A nanobody against the UPF0102 protein HN454_06650

The surface that this nanobody covered on HN454_06650, a UPF0102 protein from Gammaproteobacteria, had two main parts. One was a strand and the loop running from it to the end of the chain, where aromatic side chains lay among charged ones. The other was a loop leading into a helix with an accessible tyrosine. All structures and binding effects described here were predicted by computation, and none was measured.

Target sequence: MKQKAEQTSIAGQQAEQAASLFLQQQGYTLLDQNYRFKGGEIDLILRNNKRLLFAEVRMRNNPHYGDGAESVTYAKQRRISRTALHYLQRHPQFDAYDLRFDVLSATHDGQQYQFNWFKEAFWPGDN

Starting nanobody: QVQLVESGGALVQPGGSLRLSCAASGFTSSYDRYRWYRQAPGKEREWVAGISKRRGRTKYEDSVKGRFTISRDDARNTVYLQMNSLKPEDTAVYYCAKQVRRYDDTIDVYWGQGTQVTVSS

The two are predicted to dock like this:
Amino acid sequence: MKQKAEQTSIAGQQAEQAASLFLQQQGYTLLDQNYRFKGGEIDLILRNNKRLLFAEVRMRNNPHYGDGAESVTYAKQRRISRTALHYLQRHPQFDAYDLRFDVLSATHDGQQYQFNWFKEAFWPGDN
Amino acid sequence: QVQLVESGGALVQPGGSLRLSCAASGFTSSYDRYRWYRQAPGKEREWVAGISKRRGRTKYEDSVKGRFTISRDDARNTVYLQMNSLKPEDTAVYYCAKQVRRYDDTIDVYWGQGTQVTVSS
């Protein structure tokens, strides 16, 4: 029981590391990872030029999920948004940056991680 | 079940204009979110524009800001992308996406088949 949960956590950590490298290969600079505030967590925080990217990394076990559902839950989106606002309070040098909230869905093909990159998955106040 | 059908893609000259349509069918709610994406050959799919249904808020990728306008017609259940001052860099397959909030708080994303836009002289 605990070994399976720990194996899933390790796979999740490996997927996050691979996503970080993937995004850095796309020109992003990693600023922080696993940033936490009041029960919320952001997996990866990166920048590129005047863009501040908050990325959520998910392991996708089934490539068929409705018609391509690549989002996190609505409650999770709200927690990520609140956590990102806290990050900005602590880092005012980013006040003028364009904020982006992306989801990367990872699939492991037995050799490498492959990512489906859902850009601008949500933004604060997108209701 | 949600289905999306894009139309309006064409070959146009640089500086020209084009309007894409995304006709939606199936489940609708006040919390639906619509987005346009595009994918040029050999490139990753890129976000272009978004509009929320409930509040009508819009957002645009920087390279299209001022040239593209996303809008919706609730009576026709259709979302539009008006594209002006088109550039060869806008050449791509354009996809409409709809996000739907389910009862269990899950967000599902539905995609259309895409419509080709080619900007060339």

Residues are numbered sequentially along each chain, without an antibody numbering scheme. At the start, the binder's Arg33 and Arg35, in CDR1, formed salt bridges with target Asp126, while Lys59, in CDR2, paired with target Glu120. Framework and CDR3 residues surrounded target Phe118, and another part of CDR3 lay against target Tyr74. Each step made one or two replacements in the best design so far, called the template, and was judged against it.

The first step changed binder valine 109 to leucine, and predicted binding was far weaker. Val109, in CDR3, had rested against target Phe118, but the leucine variant could not be placed reliably on the target. Leucine is longer and branches farther from the backbone, so the site may depend on shape as well as hydrophobicity. Valine stayed.

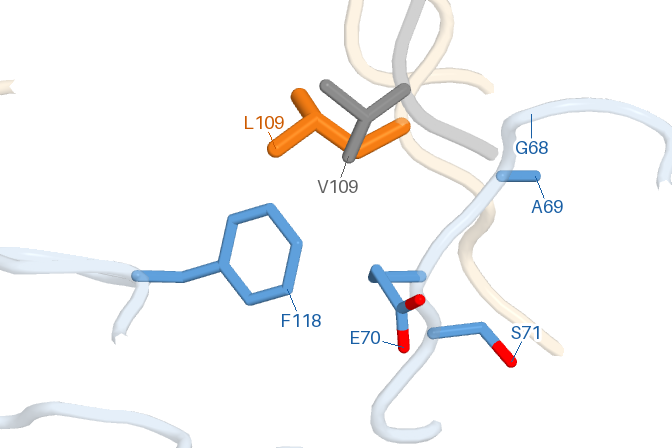
Valine 109 to leucine near target Glu70, Ser71 and Phe118, with the old side chain in gray, the new one in orange and target residues in blue. Throughout, dashed lines are the polar contacts of just the one model drawn; the description keeps to bonds found in a majority of the models.

Changing binder aspartate 108 to glutamate, also in CDR3, brought a large predicted loss. Asp108 had only grazed target Ala69, yet adding one methylene group at the same charge left no dependable model of the complex. So faint a contact did not explain the result, and the replacement was dropped.

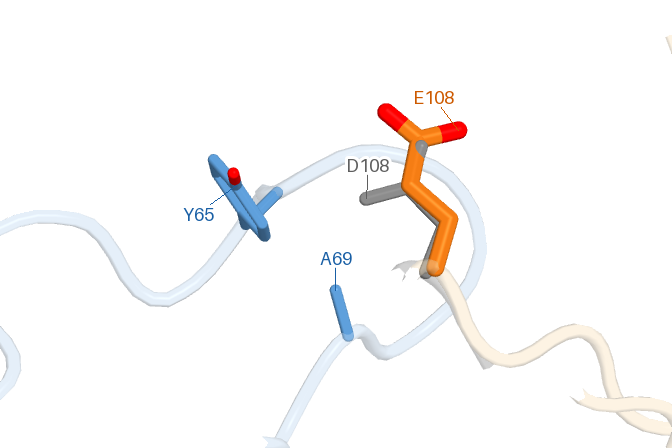
Aspartate 108 to glutamate, overlaid on the template's pose near target Tyr65 and Ala69.

Next, binder arginine 101 to lysine was predicted to diminish binding. This CDR3 arginine had leaned on target Tyr74, and with lysine the binder's position became uncertain. Both residues are positive, which suggests that the flat guanidinium group of arginine suited the aromatic ring better than a small amine did. The template kept Arg101.

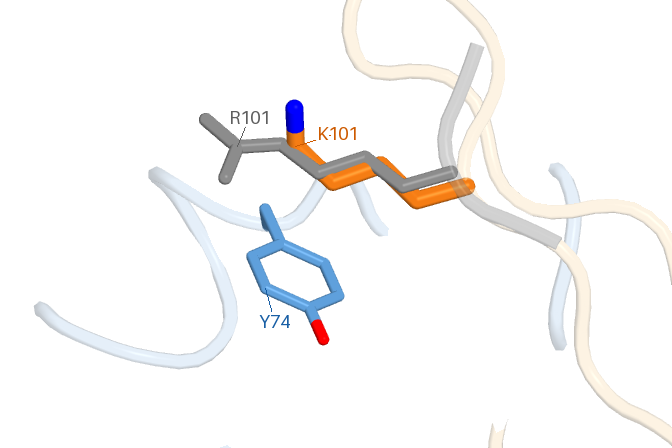
Arginine 101 to lysine beside target Tyr74.

The fourth step paired arginine 33 to proline with glutamine 99 to leucine in the binder, and predicted binding was essentially unchanged. Arg33 had made hydrogen bonds to target Gln77, Asn127 and the backbone of Asp126, besides its salt bridge, whereas proline hardly reached Asp126. In CDR3, Leu99 preserved the glutamine's contact with target Phe118 but lacked its hydrogen bond to the backbone of target Ala121. Binder Arg35 also lost its salt bridge, and Lys59 its packing against target Glu120. These losses did not account for an even outcome, although leucine against an aromatic ring may have compensated. Neither replacement was kept.

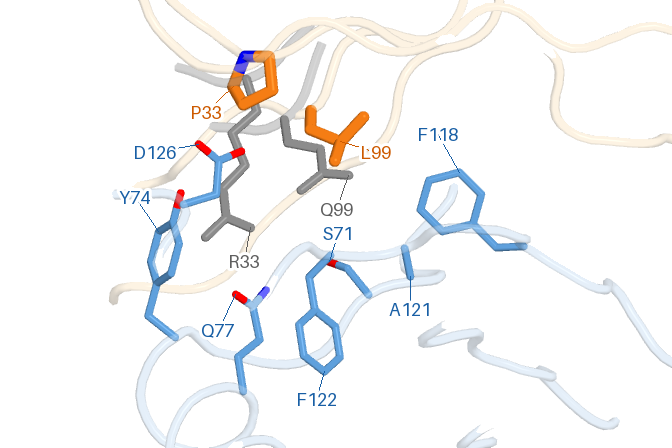
Arginine 33 to proline and glutamine 99 to leucine, with target Gln77, Phe118, Ala121 and Asp126.

Binder arginine 35 to serine, together with glycine 50 to tyrosine, made predicted binding much weaker. Arg35 had engaged three target residues, pairing with Asp126, lying against Trp123 and hydrogen bonding to the backbone of Glu120. Gly50, in CDR2, had just brushed the same tryptophan. No convincing complex emerged for the variant, which was discarded. Loss of the arginine or crowding by the tyrosine could each have been responsible.

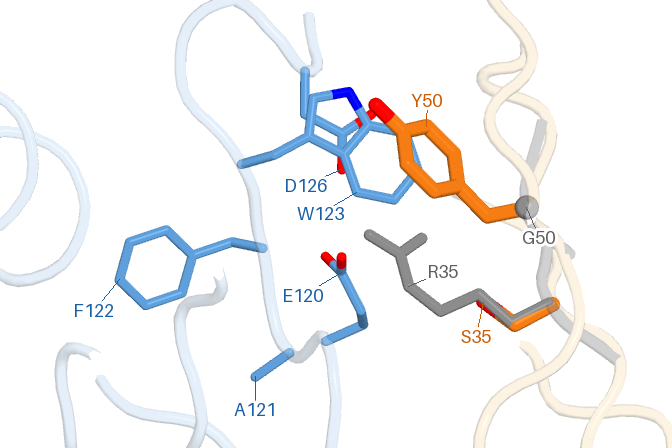
Arginine 35 to serine and glycine 50 to tyrosine, overlaid on the template's pose near target Glu120, Trp123 and Asp126.

The sixth step combined binder arginine 55 to glutamine with tyrosine 110 to asparagine, for a large predicted loss. Arg55 in CDR2 had made only marginal contact with target Asn127, as had Tyr110 in CDR3 with target Asp67. The variant had no well-defined placement and was set aside, with little in those contacts to say why.

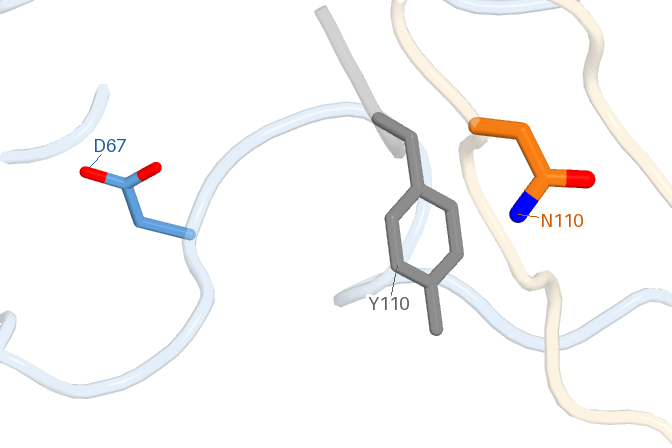
Tyrosine 110 to asparagine near target Asp67.

Binder arginine 33 to proline was then tried with isoleucine 107 to valine, and the pair was predicted to diminish binding sharply. It removed the arginine's polar network and shortened a CDR3 side chain that had touched target Ser71 and Tyr74, leaving the bound arrangement unresolved. Proline had been tolerated alongside Leu99, so its effect may have depended on the accompanying replacement. The template did not change.

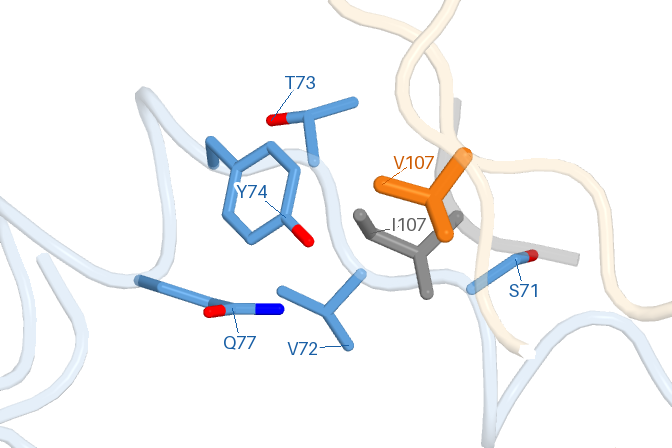
Isoleucine 107 to valine among target Ser71, Thr73 and Tyr74.

With binder aspartate 105 to asparagine and tyrosine 110 to glutamine, both in CDR3, predicted binding was far weaker. Asp105 had sat against target Tyr74 and hydrogen bonded to the backbone there and at Ala75, while Tyr110 had skimmed target Asp67. The variant yielded no trustworthy pose and was not retained. A negative side chain often suits the start of a helix, which might favor aspartate here, but the two effects could not be separated.

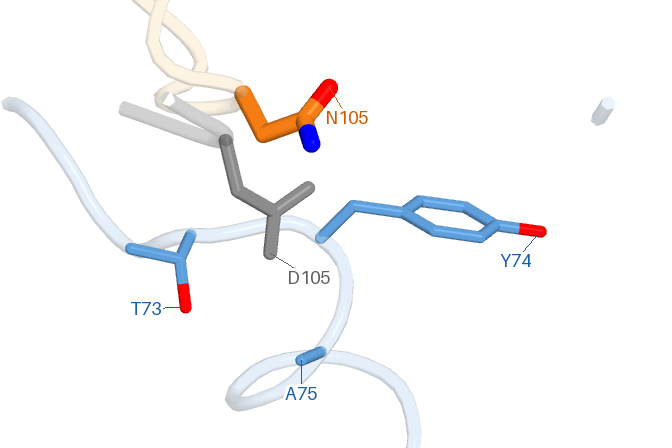
Aspartate 105 to asparagine beside target Thr73, Tyr74 and Ala75.

The ninth step changed binder lysine 53 to glycine and gave a large predicted gain. This CDR2 lysine had made no lasting contact with the target, and glycine only lightly touched target Asp126 and Asn127. The clearer differences lay nearby: binder Ser52 now packed against target Asp126, and Arg35 added a hydrogen bond to the backbone of target Ala121. Glycine has no side chain and allows unusual backbone angles, so it may have let the loop settle closer to the target's tail. This variant became the template.

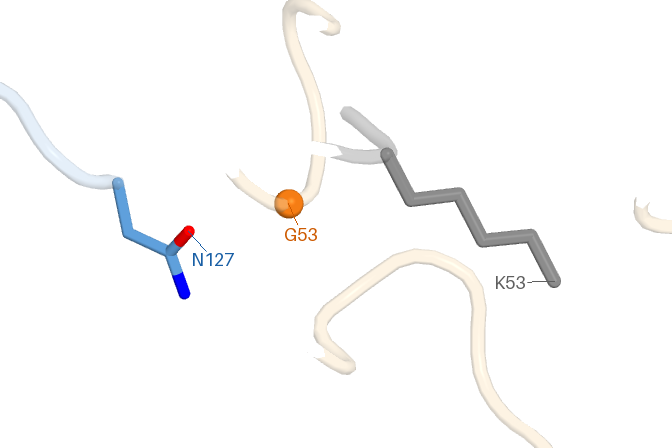
Lysine 53 to glycine near target Asn127.

On that template, binder glutamine 99 to tyrosine with isoleucine 107 to glycine produced a large predicted loss. Gln99 had contacted target Phe118 and Ala121, and Ile107 had by now come to lie against target Thr73 and Tyr74. No reliable complex was obtained, and both replacements were dropped. Added bulk at one site and lost packing at the other were both plausible causes.

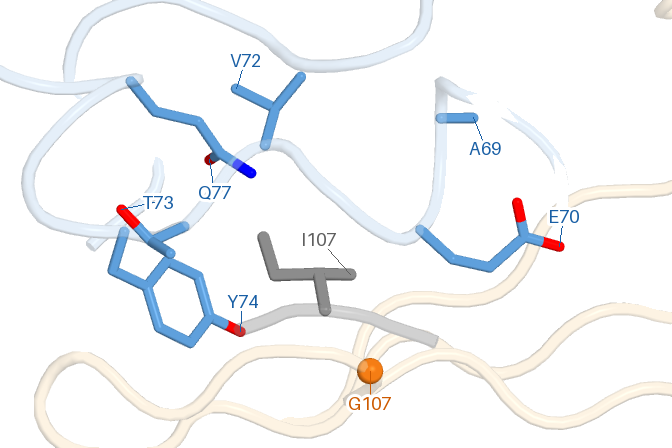
Isoleucine 107 to glycine near target Thr73, Tyr74 and Gln77.

Binder tyrosine 31 to serine, combined with isoleucine 107 to valine, was predicted to boost binding. In CDR1, Tyr31 had glanced off target Tyr74 and Asn127, and serine kept only the slight contact with Tyr74. Val107 still packed against target Tyr74, though no longer against Thr73. Smaller side chains may have eased the fit around that tyrosine, but neither could be credited alone. Both were carried forward. Valine had earlier shared in a loss with Pro33, a reminder that a pair says little about either member.

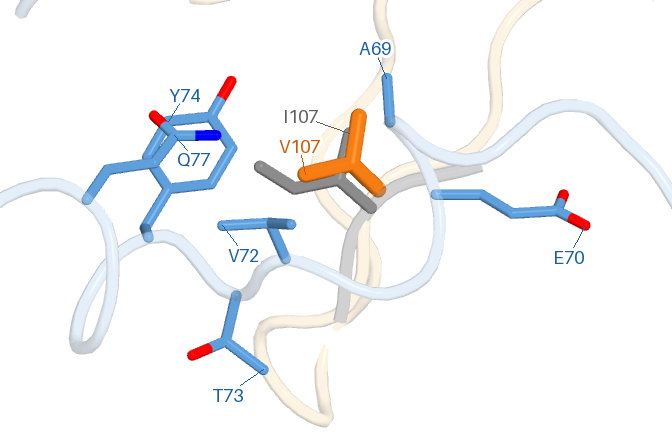
Isoleucine 107 to valine with target Val72, Thr73 and Tyr74.

The twelfth step, binder arginine 33 to isoleucine, left predicted binding much weaker. Arg33 had linked both parts of the target surface, contacting Tyr74 and Gln77 on one side and Asp126 and Asn127 on the other. The isoleucine variant found no definite position. Its side chain can form neither salt bridges nor hydrogen bonds, which probably mattered, although the even result of Pro33 with Leu99 showed that these bonds were not required in every setting. Arginine remained.

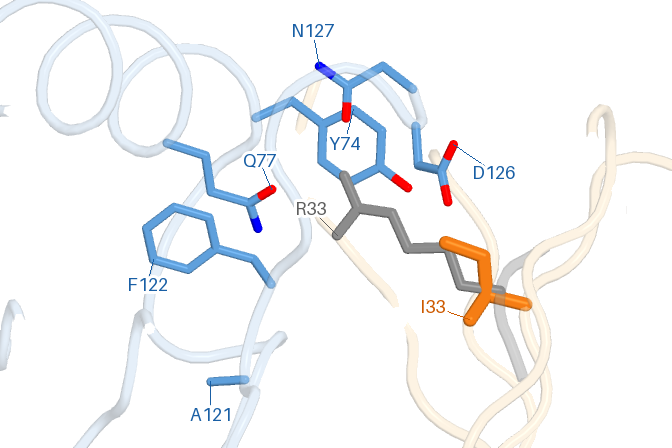
Arginine 33 to isoleucine among target Tyr74, Gln77, Asp126 and Asn127.

Changing binder isoleucine 51 to methionine made no appreciable difference to predicted binding. This CDR2 residue had been at the fringe of target Trp123, and methionine added an equally faint contact with target Asp126. One hydrophobic side chain apparently served as well as the other, and the template kept isoleucine.

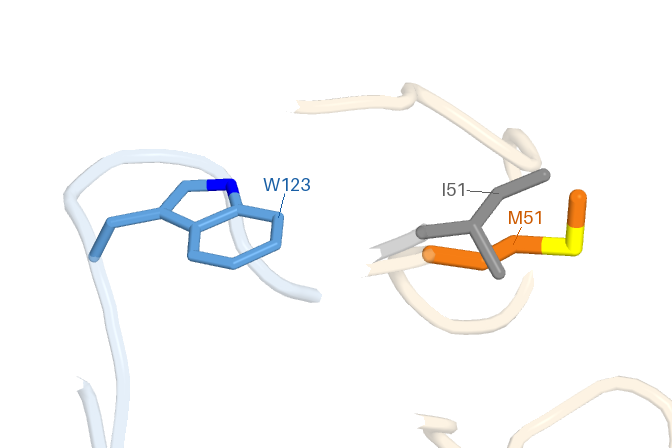
Isoleucine 51 to methionine near target Trp123.

After binder tyrosine 103 to proline, predicted binding was stronger. Neither residue at this CDR3 position made persistent contact with the target, and framework Glu46 lost its salt bridge to target Lys119, so the contacts did not explain the gain. Proline restricts the backbone and may have steadied the loop between binder Arg101 and Asp105. It joined the template.

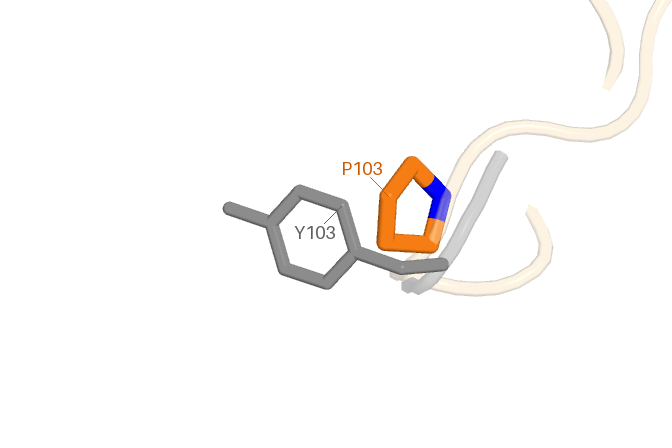
Tyrosine 103 to proline, with no target residue near enough to be shown.

The fifteenth step coupled binder arginine 33 to isoleucine with valine 109 to arginine, at a large predicted loss. Arg33 had bonded to target Tyr74, Gln77 and Asp126, and Val109 had nestled against target Glu70 and Phe118. The variant could not be positioned with confidence and was discarded. Ile33 had already been costly alone, so the result showed only that an arginine near target Glu70 did not rescue it.

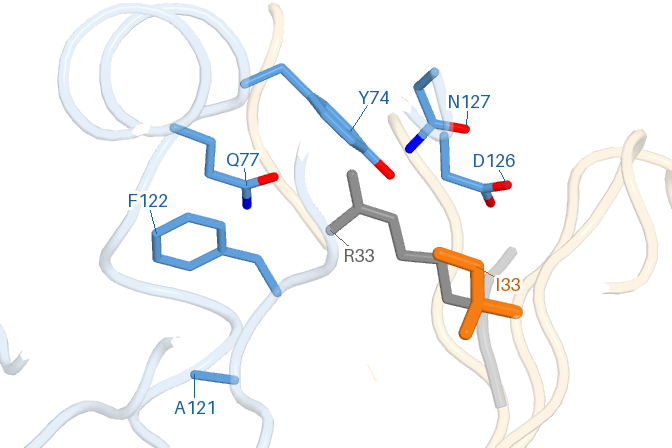
Arginine 33 to isoleucine beside target Tyr74, Gln77 and Asp126.

Binder glutamine 99 to glutamate was predicted to diminish binding greatly. Glutamate lay against target Ala69, giving up both the Phe118 contact and the hydrogen bond to the Ala121 backbone. Elsewhere, binder Arg33 shifted its packing from target Asp126 to Trp123, Arg35 lost its salt bridge, and Tyr37 lost its hydrogen bond to the backbone of target Lys119. New contacts, from binder Arg35 to target Ala121 and from binder Asp62 to target Arg51, did not make up for this. Since leucine had been tolerated in a pair without the hydrogen bond, a negative charge beside the aromatic ring was the likelier problem. Gln99 stayed.

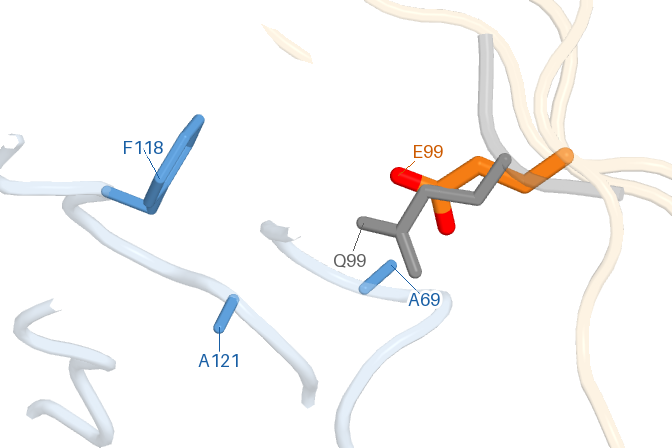
Glutamine 99 to glutamate with target Ala69, Phe118 and Ala121.

Changing binder glutamine 99 to tyrosine, this time alone, gave a large predicted loss. The glutamine had fitted against target Phe118 while bonding to the Ala121 backbone, and with tyrosine no credible bound model remained. The ring was probably too bulky for that space, and the replacement was not adopted.

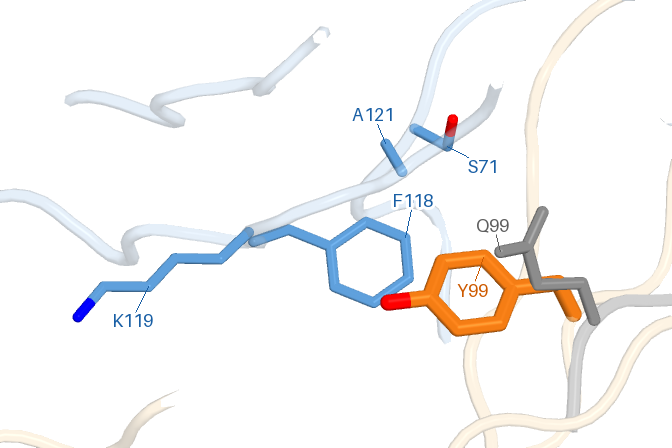
Glutamine 99 to tyrosine, overlaid on the template's pose near target Ser71, Phe118 and Ala121.

The best design overall carried tyrosine 31 to serine, lysine 53 to glycine, tyrosine 103 to proline and isoleucine 107 to valine. Its predicted binding was far stronger than that of the starting nanobody, and its interface was modelled with confidence.

Final nanobody: QVQLVESGGALVQPGGSLRLSCAASGFTSSSDRYRWYRQAPGKEREWVAGISGRRGRTKYEDSVKGRFTISRDDARNTVYLQMNSLKPEDTAVYYCAKQVRRPDDTVDVYWGQGTQVTVSS

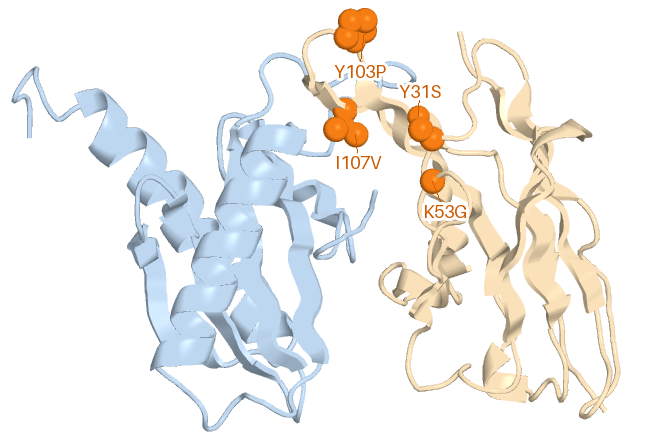
The whole final complex, with the target in pale blue, the binder in pale orange and the side chains that differ from the start as orange spheres.

Against the target's acidic tail, the predictions favored long, positive side chains: binder Arg33 and Arg35 at target Asp126, and Lys59 at target Glu120. Around target Phe118, they favored a neutral, medium-sized glutamine at binder position 99 and a compact valine at 109, alongside framework Tyr37 and Trp111. Target Tyr74 was held by binder Arg101, Asp105 and Val107. Lys59 and the framework residues were never varied, so their roles rested on modelled contacts alone.

The predicted gains came with small residues at binder positions 31 and 53 and proline at 103, all at or beyond the edge of the interface, with the gain at 31 shared with Val107. The predictions disfavored a negative charge or an aromatic ring at 99 and isoleucine at 33, and also seemingly mild exchanges to lysine at 101, glutamate at 108 and leucine at 109. On the whole, they favored preserving the charged and closely fitted core while adjusting the loops around it.